User: The target is carbonic anhydrase: MAEGKFATSVTCMDGRIQLPLAKWIKENYSVDYVDAITEPGVDKKVADNSDLESIKTKVGISINAHKSELIVVSGHYDCAGNPVSDEEHKSQIKKGVEVISSWNTGAKVIGVWVDDTWNVNVL

The starting nanobody, numbered sequentially along its chain: EVQLVESGGGLVQAGGSLRLSCAASGFTSGFFVTDWYRQAPGKQRVVVASIFLSGRTSYSNSVKGRFTISRDNAKNTVYLQMNSLKPEDTAVYYCAADGGLASSGNSDYWGQGTQVTVSS

Predicted complex (target, then binder):
């Protein structure tokens, strides 16, 4: 059985953001580990609210098996899987937060934007 | 409607303490996740402390060990006890809350902020 405190990250697979995002979550929310649930351009996918069964299942494992109380939904600058403007990304992230919040997991859901210097910004 | 009102800010010397309060009205009990954020001049707003539905608390590394978040459900009030204050703690402090199961996420409700200034 895994020990320690976990958060759940729903994030693009882009390797450039993985370490900055996980470090930010650990430093700001006092967790030991971050479960990474990835899809290319995930902000668009969750905002569209379609074909989310795999993501929802993995979130459920993070919540139920690891007792995560926090889900972080992110999008990022220069995303090949979702090549839209920064403002469109931020809108999609906010919509994705609403969609994931509707799953009633009991976890807090936040949206973040990883910018062109790979800094994490709360939306 | 739901409103959050912060209080307890002010001017304090380094090493001192302040206790911030976040009074909530219009909330139904039991669906109340609260965060404290701060925003220093010219900086982005950052989370400082959170209290989750379970009662578990979390802190950013910058305040861990110095700040304590707590909740009084009978008064619908969340507190941030701030000890060993440093000049870098100078910021406007905001409380923010989630509105329960129908939450839109990213904290549905925000207070207007209370200024904390820490002088050397």

All structures and binding effects here are computed, not measured.

In the first round, does D35->E/S54->L/G105->L/S107->M favour or disfavour binding?

Expert: It strongly disfavours predicted binding. In the starting binder, D35 forms a salt bridge with target K108, S107 hydrogen-bonds to that lysine, S54 hydrogen-bonds to target E69, and G105 only grazes the surface. The variant cannot be placed reliably. Replacing the serine hydroxyls with hydrophobic groups may hurt, but no single edit can be blamed.

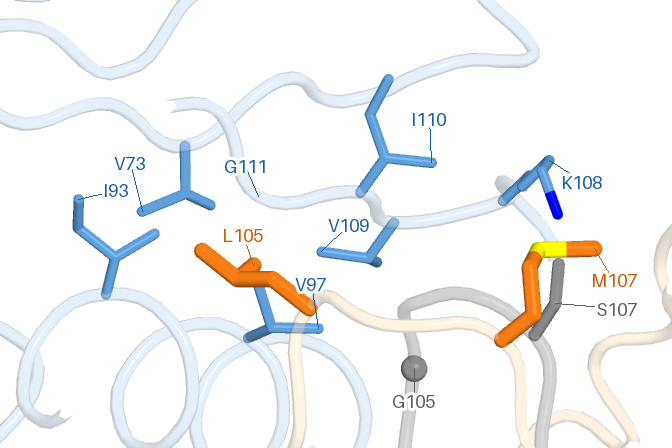
G105->L/S107->M laid onto the earlier pose near target V97, K108 and V109, with old side chains gray, new ones orange and target residues blue. Throughout, dashed lines are the polar contacts of just the one model drawn; a bond that most other predictions lack is treated as absent in the text.

User: Back on the starting design, summarise the consequence of R56->K/S107->N.

Expert: Greatly reduced binding is predicted, with no dependable pose. Binder R56 had rested against target K5 and paired with target E69. Lysine keeps the charge but lacks arginine's flat, branched hydrogen-bonding group. That may matter, though asparagine could also disturb binder S107's bond to target K108.

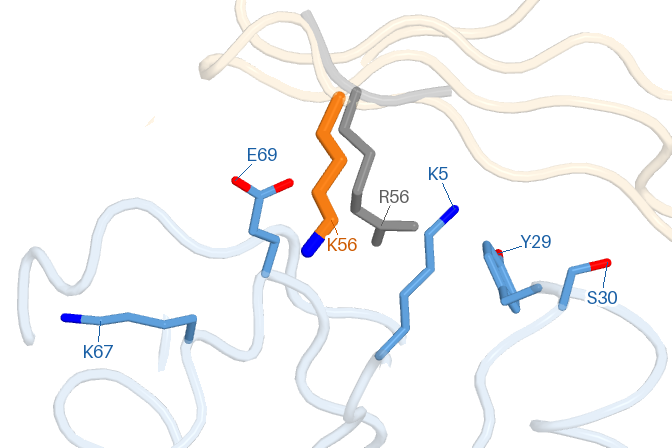
R56->K beside target K5, S30 and E69.

User: In which direction does S50->M/F52->E/R56->H/T57->Y push binding?

Expert: Far downward in the prediction, leaving the new contacts uncertain. Binder F52 had lain against target E69 and K108, while binder S50 and T57 made only glancing contact. Introducing glutamate near target E69 while removing its arginine partner plausibly turns attraction into repulsion.

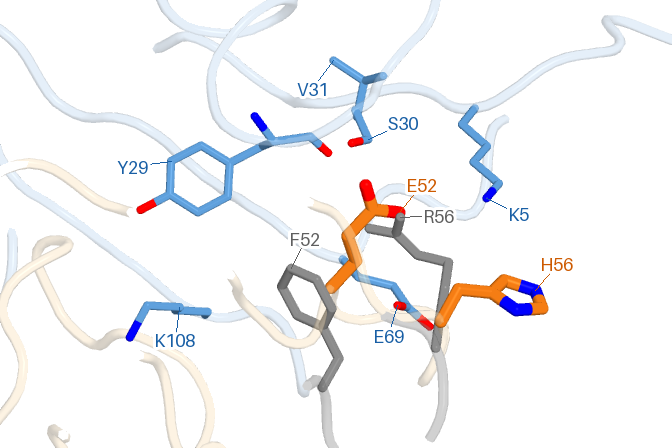
F52->E/R56->H laid onto the earlier pose near target K5, E69 and K108.

User: Tag V33->D/D35->Y/R56->T/N106->T as better, worse or a tie.

Expert: Worse, by a large computed margin. The edits remove the binder's D35 and R56, salt-bridge partners of target K108 and E69. They also alter V33, which touched that lysine, and N106, which bonded to the target backbone. No trustworthy arrangement emerges, so the new aspartate apparently cannot compensate.

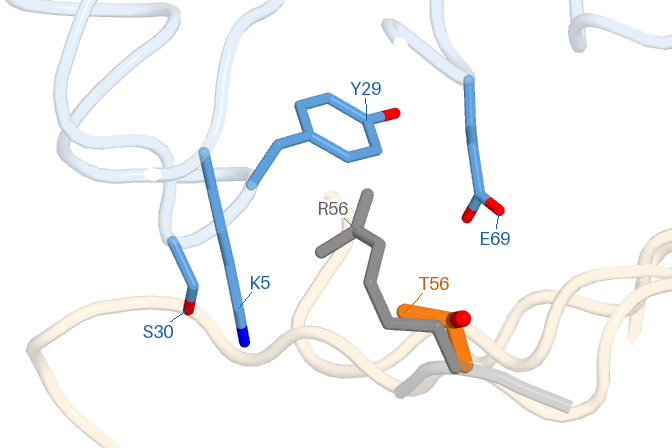
R56->T laid onto the earlier pose near target K5, S30 and E69.

User: After S50->R/F52->L, does the binder attach better?

Expert: No, it is expected to attach far less well, and its placement is unresolved. Leucine removes the aromatic face that met target E69 and K108. Arginine adds bulk and positive charge where a small serine brushed target Y29. Either could be responsible.

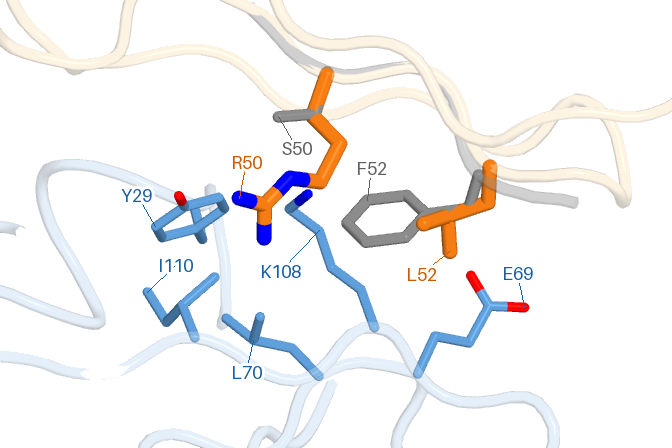
S50->R/F52->L laid onto the earlier pose near target Y29, E69 and K108.

User: Does V33->W/D98->M/S104->Y/G105->Y favour binding?

Expert: It disfavours modelled binding. Binder W33 spreads across target G106, A107 and K108, and binder Y104 hydrogen-bonds to target E98, which binder Y105 skims. However, M98 gives up the salt bridge to target K108, and hydrogen bonds disappear from binder Q44 to target N121 and from binder N106 to the backbone of target V109 and G111. The extra packing seems not to repay those polar losses.

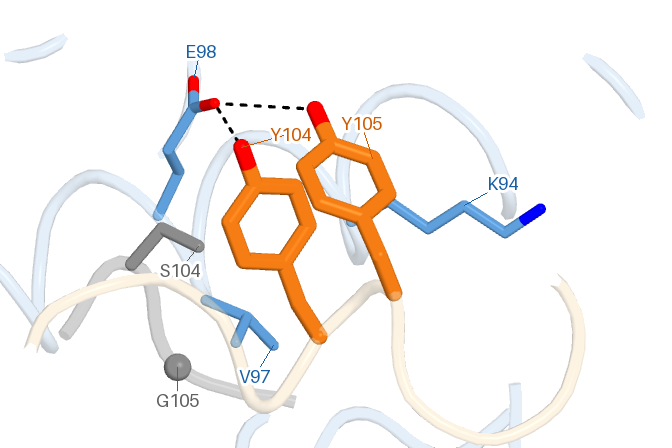
S104->Y/G105->Y near target K94, V97 and E98, with the old binder laid onto the new pose.

User: What is the binding consequence of S58->A?

Expert: Enhanced binding is predicted, making this the current lead. The binder's serine sat against target Y29 and S30, and alanine keeps only the Y29 contact. A methyl group may suit that aromatic neighbour better than a hydroxyl, though the contacts alone do not explain the gain.

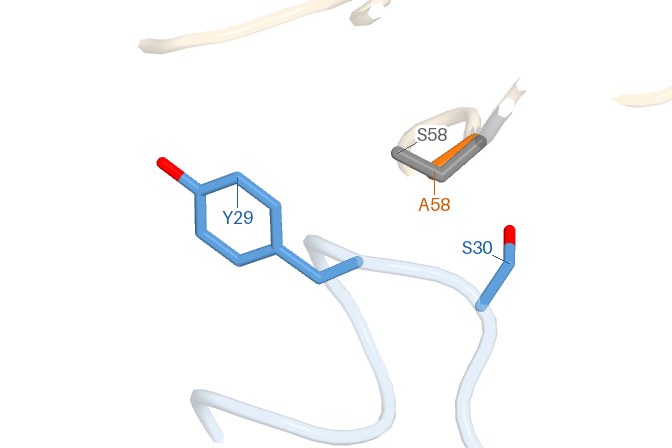
S58->A beside target Y29 and S30.

User: With A58 carried forward, which way does V33->L/F52->Y/D98->K/N106->S move binding?

Expert: Sharply downward, as modelled, with no credible pose. Binder D98 had paired with target K108, so lysine there probably repels it. Binder V33 and F52 also bordered K108, and binder N106 bonded to the backbone of target G111 and L123, so the charge reversal is only one suspect.

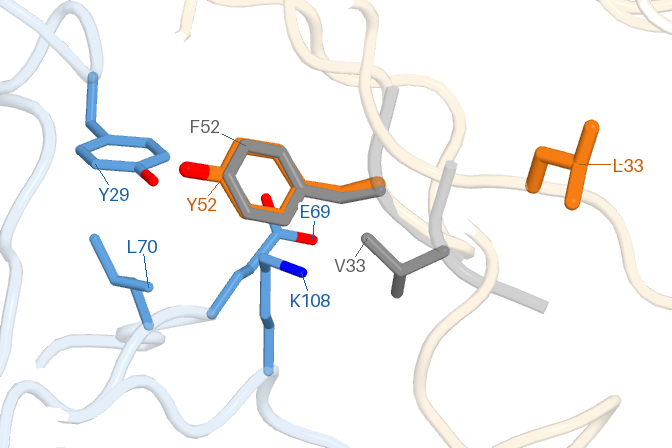
V33->L/F52->Y laid onto the earlier pose near target Y29, E69 and K108.

User: Is V33->P/D35->I/R56->G/S104->N better, worse or a tie?

Expert: Far worse by prediction, and its contacts cannot be assigned. Isoleucine and glycine cannot replace the salt bridges to target K108 and E69. Proline may also distort the binder's backbone beside K108, while the effect of asparagine near target E98 is unknown.

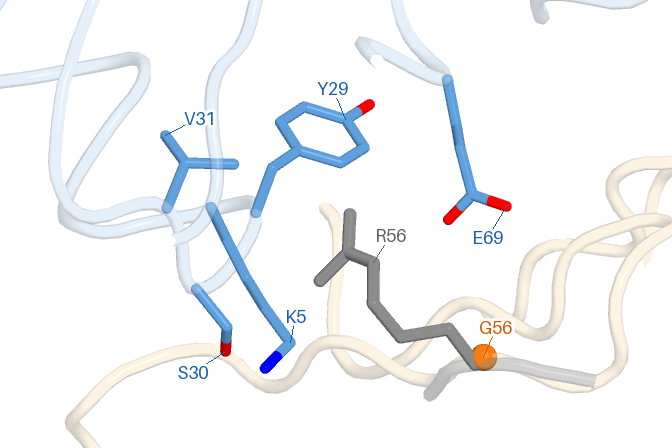
R56->G laid onto the earlier pose near target K5, S30 and E69.

User: Does the binder attach better with S104->H?

Expert: No, it is expected to attach about as before, so the current lead stands. Serine leaned on target E98, whereas histidine hardly reaches it, suggesting that this contact contributes little.

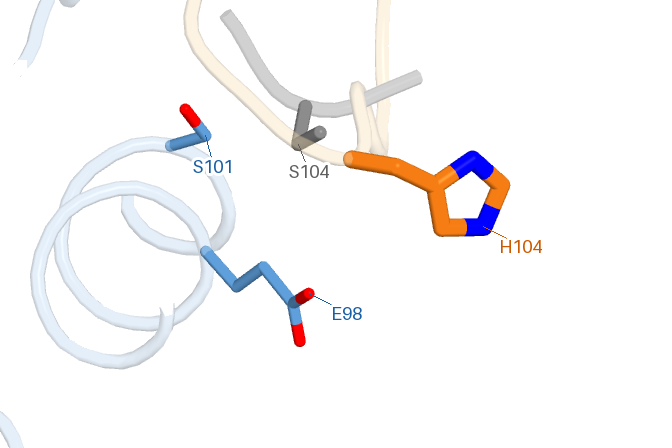
S104->H beside target E98 and S101.

User: Does V33->A/D98->T/S104->G/N106->Q favour or disfavour binding?

Expert: It favours predicted binding, and all four edits join A58 in the current lead. Binder A33 and T98 both touch target K108, although position 98 loses its salt bridge. Binder G104 leaves target E98. Binder Q106 trades asparagine's contacts with target I110, G111 and L123 for packing against S101 and V109 and a hydrogen bond to V109's backbone. Binder F32 also settles onto target G106, A107 and K108. Smaller side chains may let the loops reseat, but no edit is isolated.

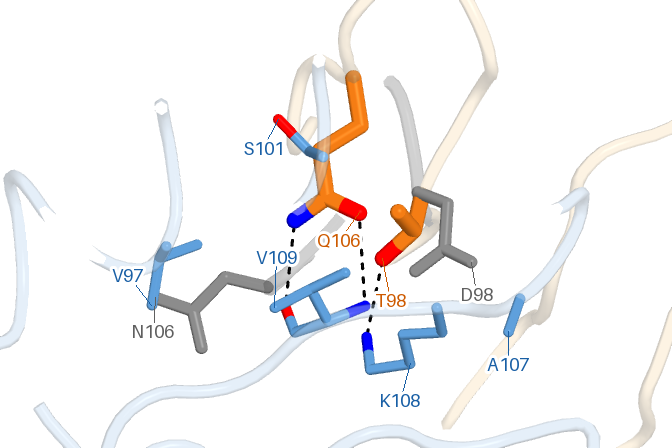
D98->T/N106->Q near target S101, K108 and V109, with the old binder laid onto the new pose.

User: Summarise what G100->Q does to binding.

Expert: Computed binding is essentially unaltered, and the edit is not kept. Glycine had no lasting target contact, and glutamine merely brushes target N104, apparently too lightly to matter.

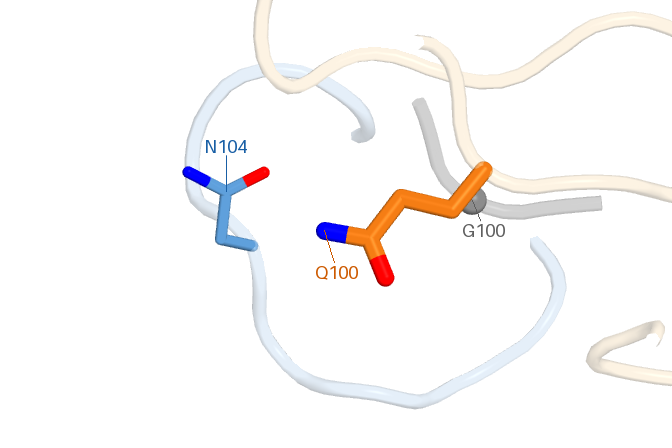
G100->Q beside target N104.

User: In which direction does R56->D push binding?

Expert: Steeply downward in the prediction, with no reliable placement. In the current lead, R56 lies along target K5, bonds to the backbone of Y29 and S30, and pairs with E69. Aspartate is shorter, cannot donate those hydrogen bonds and probably repels E69. This lone edit gives the clearest evidence that the arginine matters.

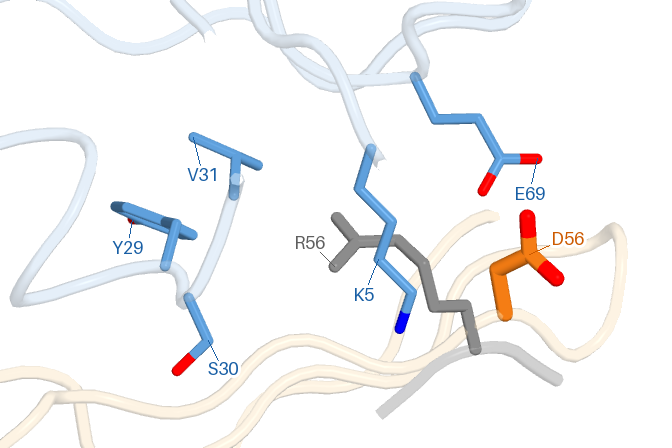
R56->D beside target K5, Y29, S30 and E69.

User: Tag F32->L/G100->Q as better, worse or a tie.

Expert: Better, as predicted, and both edits enter the current lead. Binder L32 retains only target G106 from phenylalanine's broader footprint, and binder R56 loses its bond to target S30's backbone, but binder Q100 now hydrogen-bonds to target N104. Since G100->Q alone was neutral, leucine seems to make the difference, either directly or by letting glutamine reach its partner.

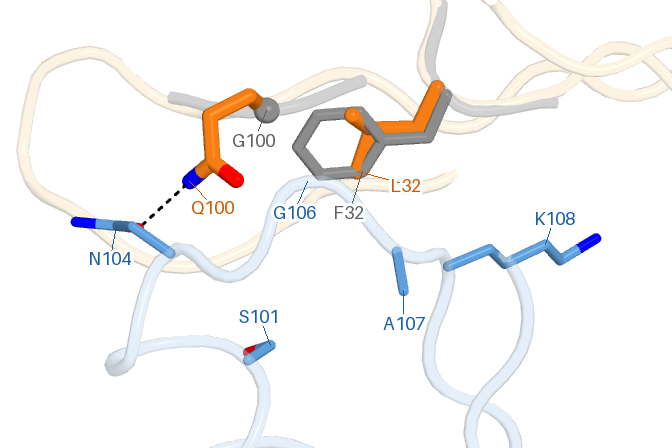
F32->L/G100->Q beside target N104, G106, A107 and K108.

User: After T98->S, does the binder attach better?

Expert: No, modelled attachment is about the same, so T98 stays. Both side chains rest against target K108. Binder L32 gains contact with that lysine and binder R56 regains its bond to target S30, while binder Q106 parts from target S101. Threonine's methyl group appears dispensable.

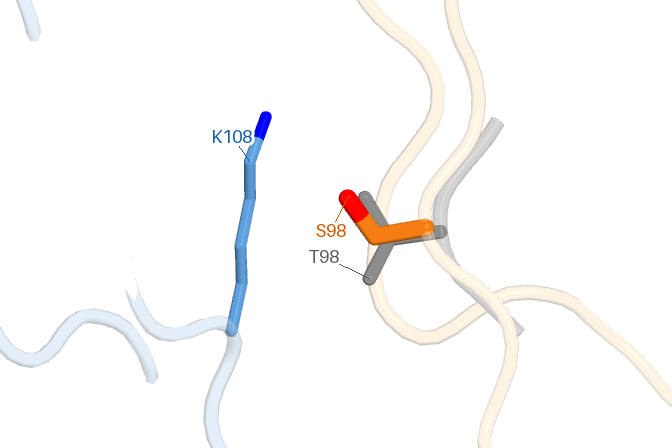
T98->S beside target K108.

User: Which design is best overall?

Expert: The design carrying F32->L/V33->A/S58->A/D98->T/G100->Q/S104->G/N106->Q has a confidently modelled interface and is predicted to bind far better than the start: EVQLVESGGGLVQAGGSLRLSCAASGFTSGFLATDWYRQAPGKQRVVVASIFLSGRTAYSNSVKGRFTISRDNAKNTVYLQMNSLKPEDTAVYYCAATGQLASGGQSDYWGQGTQVTVSS

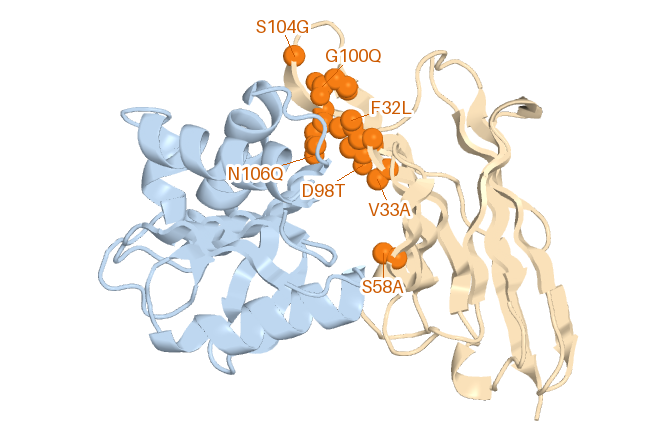
The final complex, with the target pale blue, the binder pale orange and side chains that differ from the start as orange spheres.

User: What does this target want from a binder?

Expert: The predictions favour complementary charges, with binder R56 facing target E69 and binder D35 facing target K108. The binder's aromatic F52 and hydroxyl-bearing S54 also meet E69, though of these four positions only 56 was edited alone. Not every salt bridge is needed, since threonine or serine serves at binder position 98 in the later designs.

Around that core, they favour alanine at binder position 58, against target Y29. In combination, they also favour a binder with small residues at 33 and 104, leucine at 32, and glutamines at 100 and 106 that hydrogen-bond to target N104 and the V109 backbone.

They disfavour aspartate at binder position 56, along with combinations that strip away the core salt bridges, put like charges beside target E69 or K108, or add bulky aromatics at the expense of hydrogen bonds.